The target is the polymer-forming cytoskeletal protein of Clostridium botulinum.

Target sequence: MLKGVINVIIDDKYMINESIKENIEVIKEGQLEIHGILTGDIYLKDNASLEHHGIINGSIYLYDNSKATLHGTINGDVINKGGTLEILGIVDEKVININGKTIINKDAIVGKERYIETVEL

Starting antibody Fv, numbered sequentially along each chain: VH: EVQLVQSGAEVKKPGESLKISCKGSGYNFTTSFMGWVRQMPGKGLEWMGIINMYSPHPRYSPSFQGQVTISADKSITTAYLQWSSLKASDTAMYYCARVDVNSETLLVRLWGQGTLVTVSS VL: DIVMTQTPLSSPVTLGQPASISCRSSQSLYSSFDINVLSWLQQRPGQPPRLLIYEASNRASGVPDRFSGSGAGTDFTLKISRVEAEDVGVYYCMQYYDLIRTFGGGTKVEIK

Here is the predicted structure of the unmutated complex.
Amino acid sequence: MLKGVINVIIDDKYMINESIKENIEVIKEGQLEIHGILTGDIYLKDNASLEHHGIINGSIYLYDNSKATLHGTINGDVINKGGTLEILGIVDEKVININGKTIINKDAIVGKERYIETVEL
Amino acid sequence: EVQLVQSGAEVKKPGESLKISCKGSGYNFTTSFMGWVRQMPGKGLEWMGIINMYSPHPRYSPSFQGQVTISADKSITTAYLQWSSLKASDTAMYYCARVDVNSETLLVRLWGQGTLVTVSS
Amino acid sequence: DIVMTQTPLSSPVTLGQPASISCRSSQSLYSSFDINVLSWLQQRPGQPPRLLIYEASNRASGVPDRFSGSGAGTDFTLKISRVEAEDVGVYYCMQYYDLIRTFGGGTKVEIK
Repeated sequence: MLKGVINVIIDDKYMINESIKENIEVIKEGQLEIHGILTGDIYLKDNASLEHHGIINGSIYLYDNSKATLHGTINGDVINKGGTLEILGIVDEKVININGKTIINKDAIVGKERYIETVEL
Repeated sequence: EVQLVQSGAEVKKPGESLKISCKGSGYNFTTSFMGWVRQMPGKGLEWMGIINMYSPHPRYSPSFQGQVTISADKSITTAYLQWSSLKASDTAMYYCARVDVNSETLLVRLWGQGTLVTVSS
Repeated sequence: DIVMTQTPLSSPVTLGQPASISCRSSQSLYSSFDINVLSWLQQRPGQPPRLLIYEASNRASGVPDRFSGSGAGTDFTLKISRVEAEDVGVYYCMQYYDLIRTFGGGTKVEIK
């Protein structure tokens, strides 16, 4: 699977309960909910939302007015470019706030050395 | 050594509440799911549901949706199974099951010893 | 839900003779990762289930080589080449394709 190549576009309410290998773009106020394993990158655009309870092997990108609530594990980066991001679980690499609002919960784990960056407003 | 230790046997009357527990020990559960399985006397195994230890939102098998509550306390690596009002038909052995995550699968590898719940008037 | 159909319900076997258990799923268990996500469990009398086989054919740690799994897609088989007294119990197939797992109905293996 090639990084950055979009395999699936979601513009409605969709739930993943299995283990799949896809790069996903969520658009047009689409709502993605993940409980299983997703291997690939996620792009949240156009007021799209993500609620994550499972495992993501890849990176997440939030664009203007998107929203993500991340209870599960992310083995990759989470990059906020203009959305509302709440991290409650585990991010193995980095959380980067370029624009928008990012909240890292006090119980969240970011990076392999267990250091926490808080951007609470 | 990795172990799952369940709370002890319960004898209850119909209408009573109950919360049983399953504690993981001897392993780092940073990415761990816990399942619950019912076995009625003399019957086969039934999957009840699963929870990511870092998520407040379990997934239930349809026949158990609304019948029980699965929850977790990640700070003590413990999962719970709870009834608000027990029925005689809840008499069964209840197993917890640890789900090992790799990049591709969510395999059940380890089982708890079981908790016998007896509900009789 | 993925329905798992397991046969036979009971398999009485003479010590040292083979046993064969069949499992069929209502949909392919071949994942996006080219893995058949089917496991076999053993439950000895009075004990919790124990993992025997994963990915249809891989033996779990500590499982004797007289146990073998085969099959793909929708049809799977567990074989015990020479049944021993310790093999008495109930055997289940279980799909782990979906978080909502489902089991076969079980096969009781017993010595006749």

All structures here are computed rather than measured, as is every verdict on whether binding rises, falls or holds.

What happens with heavy-chain T31R, which replaces a CDR-H1 threonine resting against target I55 and T73? The result is a predicted gain, and this candidate becomes the reference, the design that is built on and compared against. The arginine gives up I55 but keeps T73, hydrogen bonds to target N75 and forms a salt bridge with target D92. Its length and positive charge probably let it use polar partners beyond threonine's reach. Elsewhere, heavy-chain L106 picks up target E18, and light-chain S32 hydrogen bonds to the backbone of target K21.

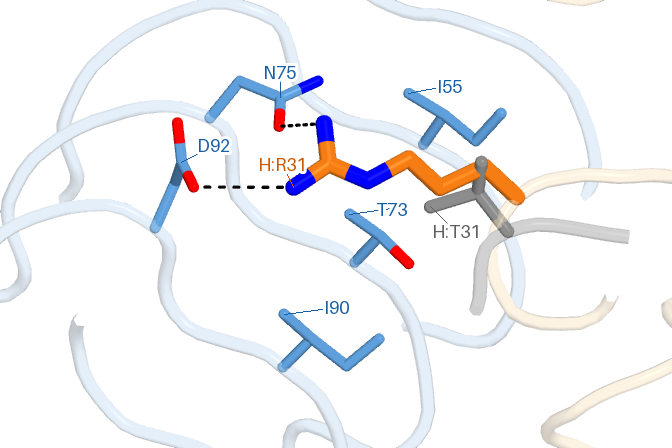
Heavy-chain T31R, with the old side chain in gray, the new one in orange, and target I55, T73, N75 and D92 in blue. Throughout, dashed lines are the polar contacts of just the one model drawn; some don't hold up in repeat predictions, and the text doesn't count them.

How does light-chain S32F fare, putting an aromatic ring where that CDR-L1 serine bonds to the backbone of target K21? It comes out far behind in the prediction. The antibody cannot be placed reliably on the target, so its new contacts are unknown. Phenylalanine has no hydroxyl to offer and may be too bulky for a spot so near the target's backbone.

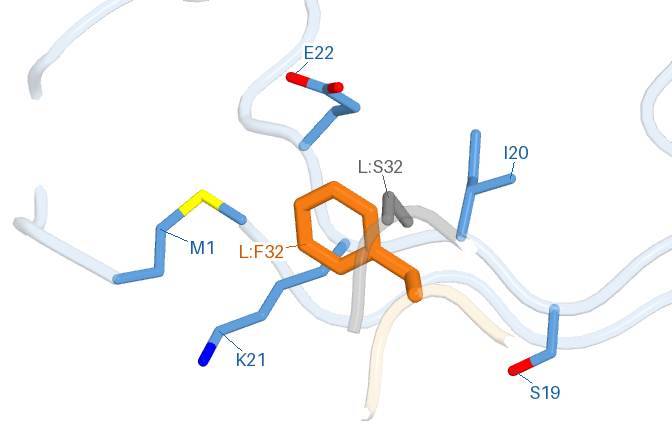
Light-chain S32F beside target S19, I20, K21 and E22.

In CDR-H3, heavy-chain L106 lies against target E18 and I37. What does L106N do? It is expected to reduce affinity sharply. Asparagine only grazes target S19 and I37, and heavy-chain E104 loses its backbone hydrogen bond to S19. The two side chains are similar in size, which suggests that a polar amide is a poor substitute for leucine's hydrocarbon next to I37.

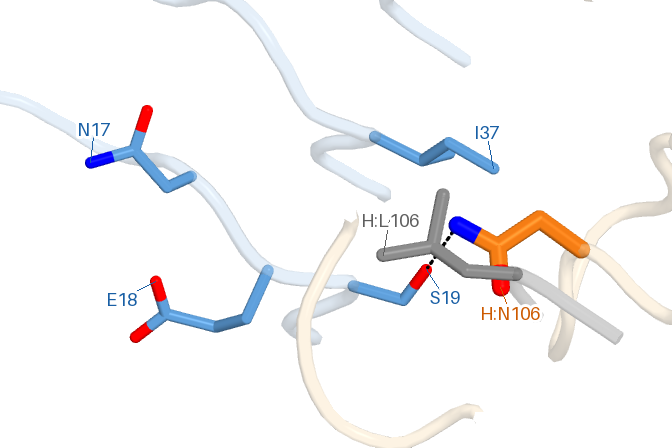
Heavy-chain L106N with target E18, S19 and I37.

What about heavy-chain F33L + light-chain F33E? The first phenylalanine, in CDR-H1, covers target G54 and I55, while the second, in CDR-L1, spans target S19, I20, K21 and T39. The pair brings a large predicted loss, with no dependable model of the complex. Removing both rings plausibly strips away broad packing surfaces, but the cost cannot be assigned to either substitution alone.

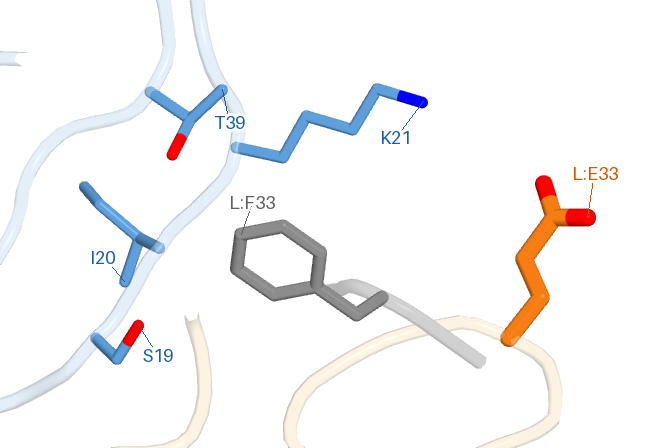
Light-chain F33E, overlaid on the reference pose, with target S19, I20, K21 and T39.

Does heavy-chain L106Y suit the place where leucine meets target E18 and I37? This candidate is far inferior by the score, and how it would sit on the target is uncertain. Tyrosine offers plenty of surface for packing, so the likely difficulty is its size and flat shape. Taken with the asparagine result, this points to a site that prefers a medium-sized, nonpolar side chain.

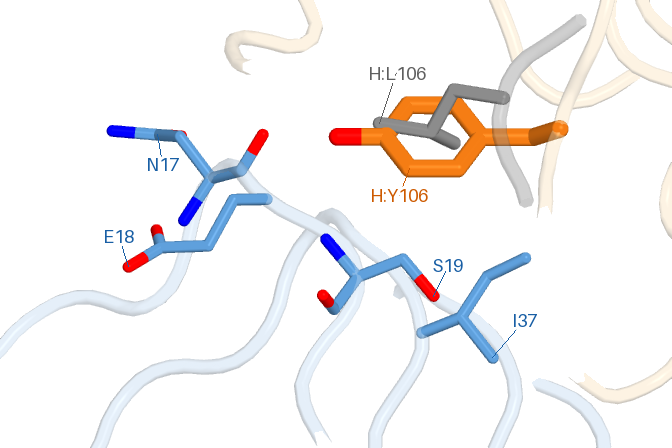
Heavy-chain L106Y, overlaid on the reference pose, near target E18, S19 and I37.

Heavy-chain Y54, in CDR-H2, leans on target G89 and I90. What follows from heavy-chain Y54R + L106F, which also replaces the leucine beside target E18 and I37? The prediction puts the pair far behind and settles on no trustworthy arrangement. A ring at 106 may crowd the site, as suspected for tyrosine, and a charge at 54 may suit the nonpolar I90 poorly. Either or both could be responsible.

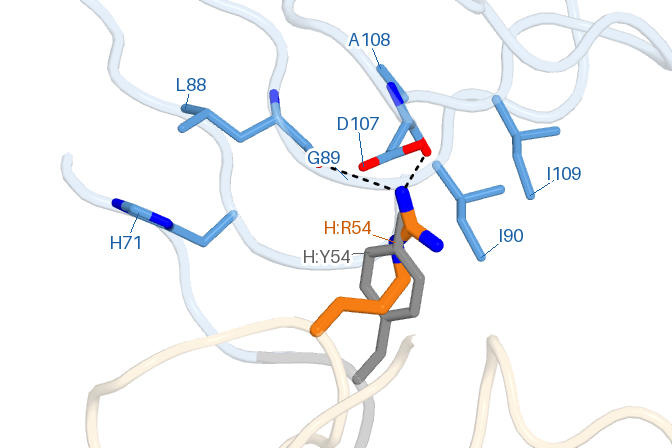
Heavy-chain Y54R with target H71, G89 and I90.

And if the tyrosine on target G89 and I90 becomes leucine, in heavy-chain Y54L? This substitution is expected to enhance affinity, and it joins T31R in the reference. Leucine keeps the contact with I90 and lets go of G89. A compact aliphatic side chain may simply fit the isoleucine better. The contacts explain little beyond that, since heavy-chain L106 also leaves target E18 and light-chain S32 loses its hydrogen bond to target K21.

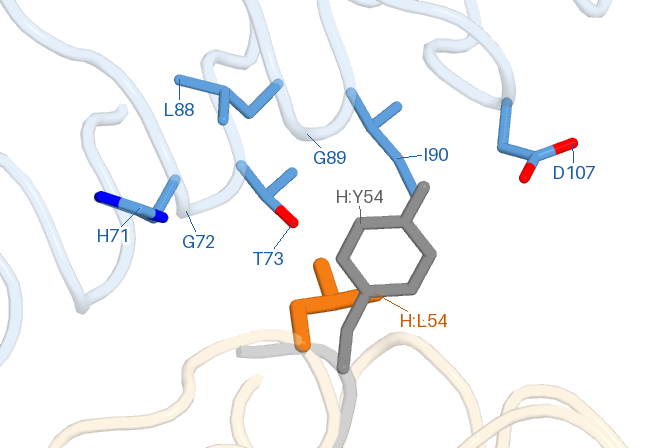
Heavy-chain Y54L among target H71, G72, G89 and I90.

What comes of light-chain S31N + L99I? S31, in CDR-L1, has no consistent partner, while L99, in CDR-L3, touches target N17, H35 and G36 and shares a backbone-to-backbone hydrogen bond with N17. The candidate is superior by the score, so both substitutions are carried forward. The new asparagine just brushes target S19. The isoleucine retains the hydrogen bond and the packing on N17 and H35, though not G36, and light-chain F33 slips off target I20. These shifts offer no clear explanation, and neither substitution can take the credit alone.

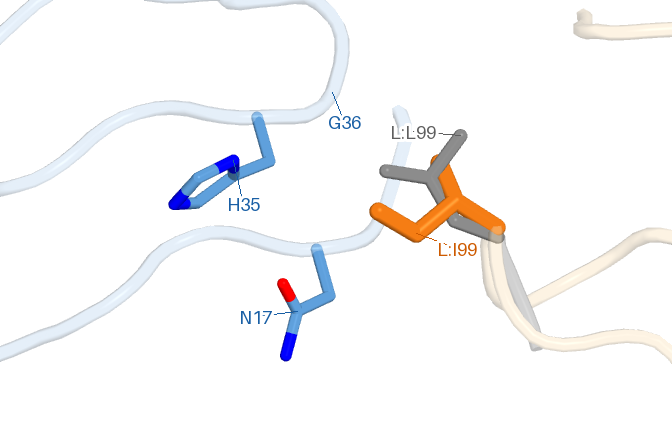
Light-chain L99I with target N17, H35 and G36.

Heavy-chain P58, in CDR-H2, makes no lasting contact with the target. How does P58G compare? The prediction is essentially level, and the reference keeps its proline. Glycine finds no partner either, and the neighboring heavy-chain H57 loses its packing on target H53. The loop seems to tolerate extra flexibility here without profiting from it.

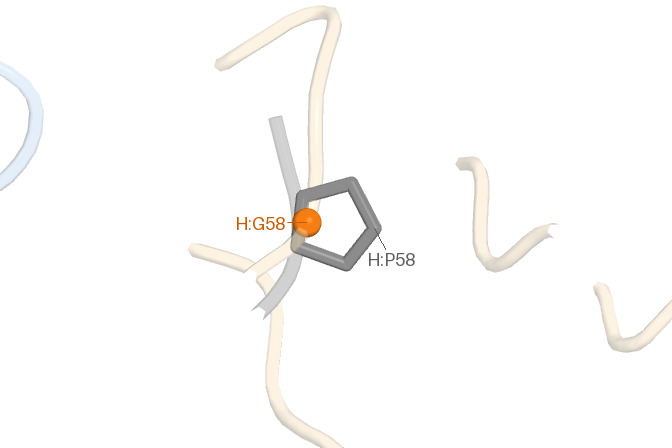
Heavy-chain P58G, with no target residue near enough to draw.

Light-chain S32 now sits against target I20 and K21. What is the effect of S32E? A steep loss is predicted. Glutamate keeps both contacts and even hydrogen bonds to the backbone of K21, but it brings its negative charge close to target E22. Heavy-chain S103 also loses a backbone hydrogen bond to target T39. Repulsion probably outweighs the added bond, a reminder to check the neighbors of an inviting lysine.

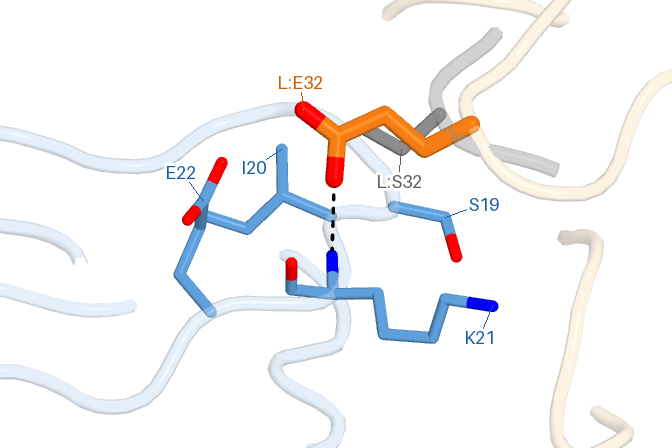
Light-chain S32E next to target I20, K21 and E22.

How does light-chain I99E perform, where isoleucine packs against target N17 and H35 and bonds to the N17 backbone? Affinity is expected to fall substantially. Glutamate holds on to N17, backbone bond included, but loses H35. Fresh contacts from light-chain D98 to target N17 and E18 do not compensate. Nonpolar packing against the histidine appears to be an important part of this position's job.

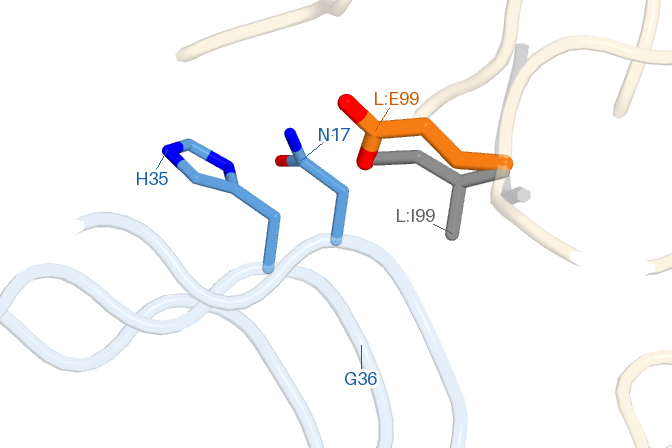
Light-chain I99E facing target N17, H35 and G36.

What does heavy-chain L54G do to a position whose leucine rests on target I90? It lands far behind the reference in the prediction. Glycine makes only a glancing contact with target H71 and none with I90. The likely cost is lost hydrophobic packing, which both tyrosine and leucine supply, perhaps compounded by a looser loop.

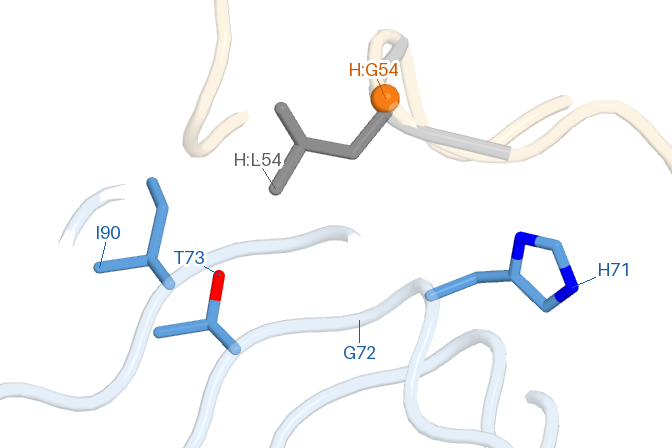
Heavy-chain L54G with target H71, G72, T73 and I90.

Heavy-chain F33 lies over target G54 and I55. What happens when F33H trades one ring for another? The score ranks it as greatly inferior. Histidine leaves both partners and scarcely reaches target H53. CDR-H2 contacts shift too: heavy-chain N52 and S55 lose their hydrogen bonds to H53, and N52 bonds to the backbone of target H71 instead. The larger, less polar phenyl ring probably both covers this patch and keeps the adjacent loop in register.

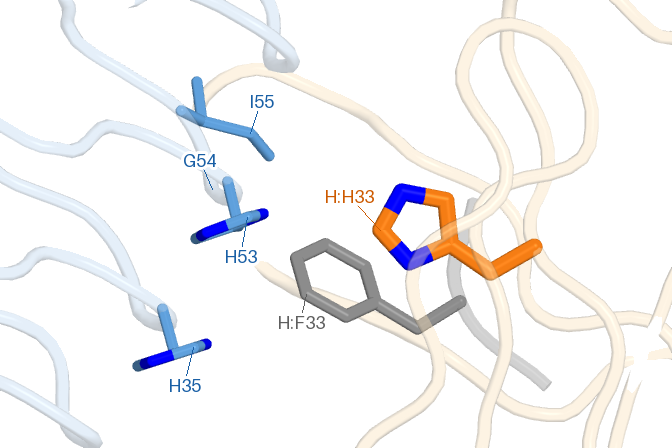
Heavy-chain F33H near target H53, G54 and I55.

Where does heavy-chain R31L + T105L rank? In the reference, R31 hydrogen bonds to target N75, and T105, in CDR-H3, skims target S19 and I37. The outcome is a predicted loss. L31 lacks the hydrogen bond and hardly meets target T73, L105 is as peripheral as the threonine, and heavy-chain S103 loses its backbone bond to target T39. Giving up arginine's polar reach would fit the earlier T31R result, though this pair does not isolate the cause.

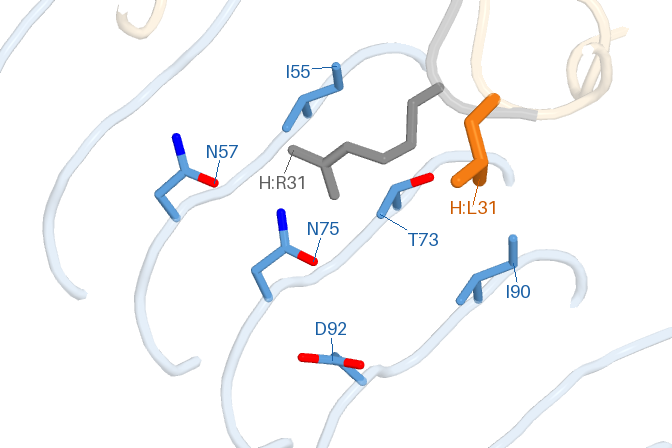
Heavy-chain R31L with target T73, N75 and D92.

What about heavy-chain M53P, at a CDR-H2 methionine with no regular target contact? It comes out ahead in the prediction and becomes the reference. Proline has no regular partner either, so direct contacts do not account for the result. One possibility is that its restricted backbone steadies the loop between heavy-chain N52 and L54, both of which do meet the target.

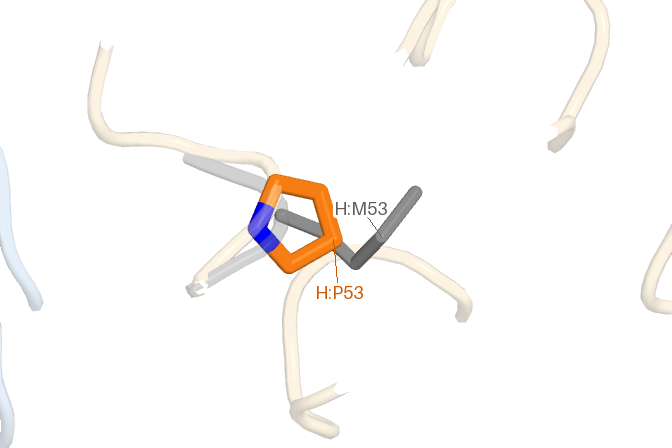
Heavy-chain M53P, with no target residue close enough to show.

How does light-chain I99F fare in place of the isoleucine that contacts target N17 and H35? It is expected to reduce affinity markedly. Phenylalanine preserves the packing and backbone bond with N17 but, like glutamate, loses H35. Light-chain S32 and F33 also part from target K21 and T39, respectively. Hydrophobicity alone seems insufficient here, and the ring may nudge the light chain out of position.

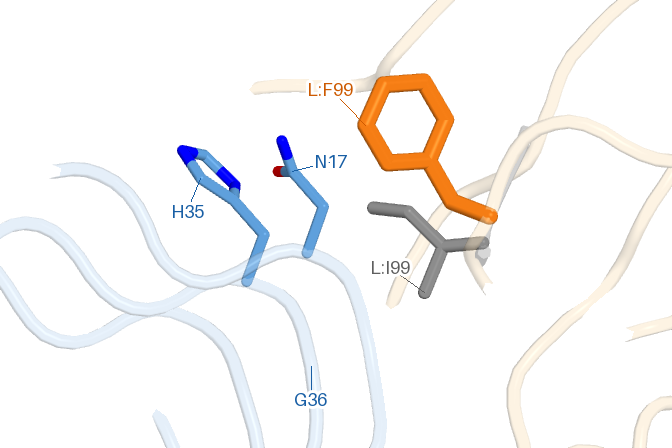
Light-chain I99F beside target N17, H35 and G36.

The best design of the series combines heavy-chain T31R + M53P + Y54L with light-chain S31N + L99I. It comes out far ahead of the start in the prediction, and its interface is modelled with confidence.

Its sequence: VH: EVQLVQSGAEVKKPGESLKISCKGSGYNFTRSFMGWVRQMPGKGLEWMGIINPLSPHPRYSPSFQGQVTISADKSITTAYLQWSSLKASDTAMYYCARVDVNSETLLVRLWGQGTLVTVSS VL: DIVMTQTPLSSPVTLGQPASISCRSSQSLYNSFDINVLSWLQQRPGQPPRLLIYEASNRASGVPDRFSGSGAGTDFTLKISRVEAEDVGVYYCMQYYDIIRTFGGGTKVEIK

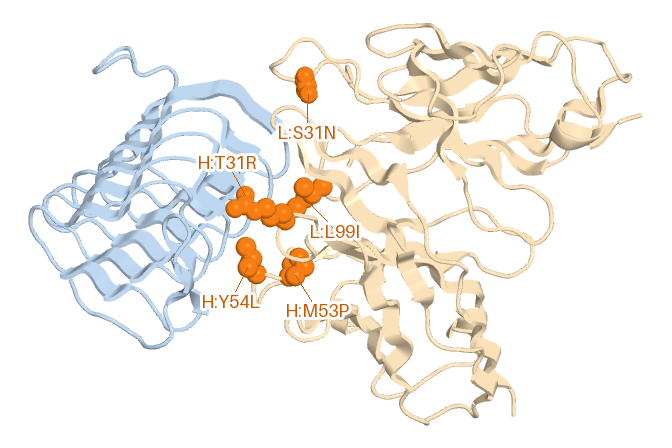
The whole final complex, with the target in pale blue, the antibody in pale orange and the side chains that differ from the start as orange spheres.

So what does this target want from a binder? The predictions favor closely fitted nonpolar side chains on its isoleucines. On the heavy chain, that means phenylalanine at 33 over target G54 and I55, V101 also against I55, and leucines at 54 and 106 against target I90 and I37, respectively. On the light chain, they favor a branched aliphatic residue at 99 that reaches target H35 and a small, uncharged one at 32 beside target I20 and K21. Light-chain F33 adds packing on target K21 and T39, as light-chain Y97 does on target E18.

Around that packing, the predictions favor a long, positive side chain at heavy-chain 31, within reach of target N75 and D92, and a proline at heavy-chain 53. Hydrogen bonds involving the backbone complete the modelled interface, linking heavy-chain N52, S103 and E104 to target H53, T39 and S19, respectively, and light-chain I99 to target N17. The predictions argue against aromatic rings at heavy-chain 106 or light-chain 32 and 99, a negative charge near target E22, glycine at heavy-chain 54, and polar replacements at heavy-chain 33 and 106 or light-chain 99.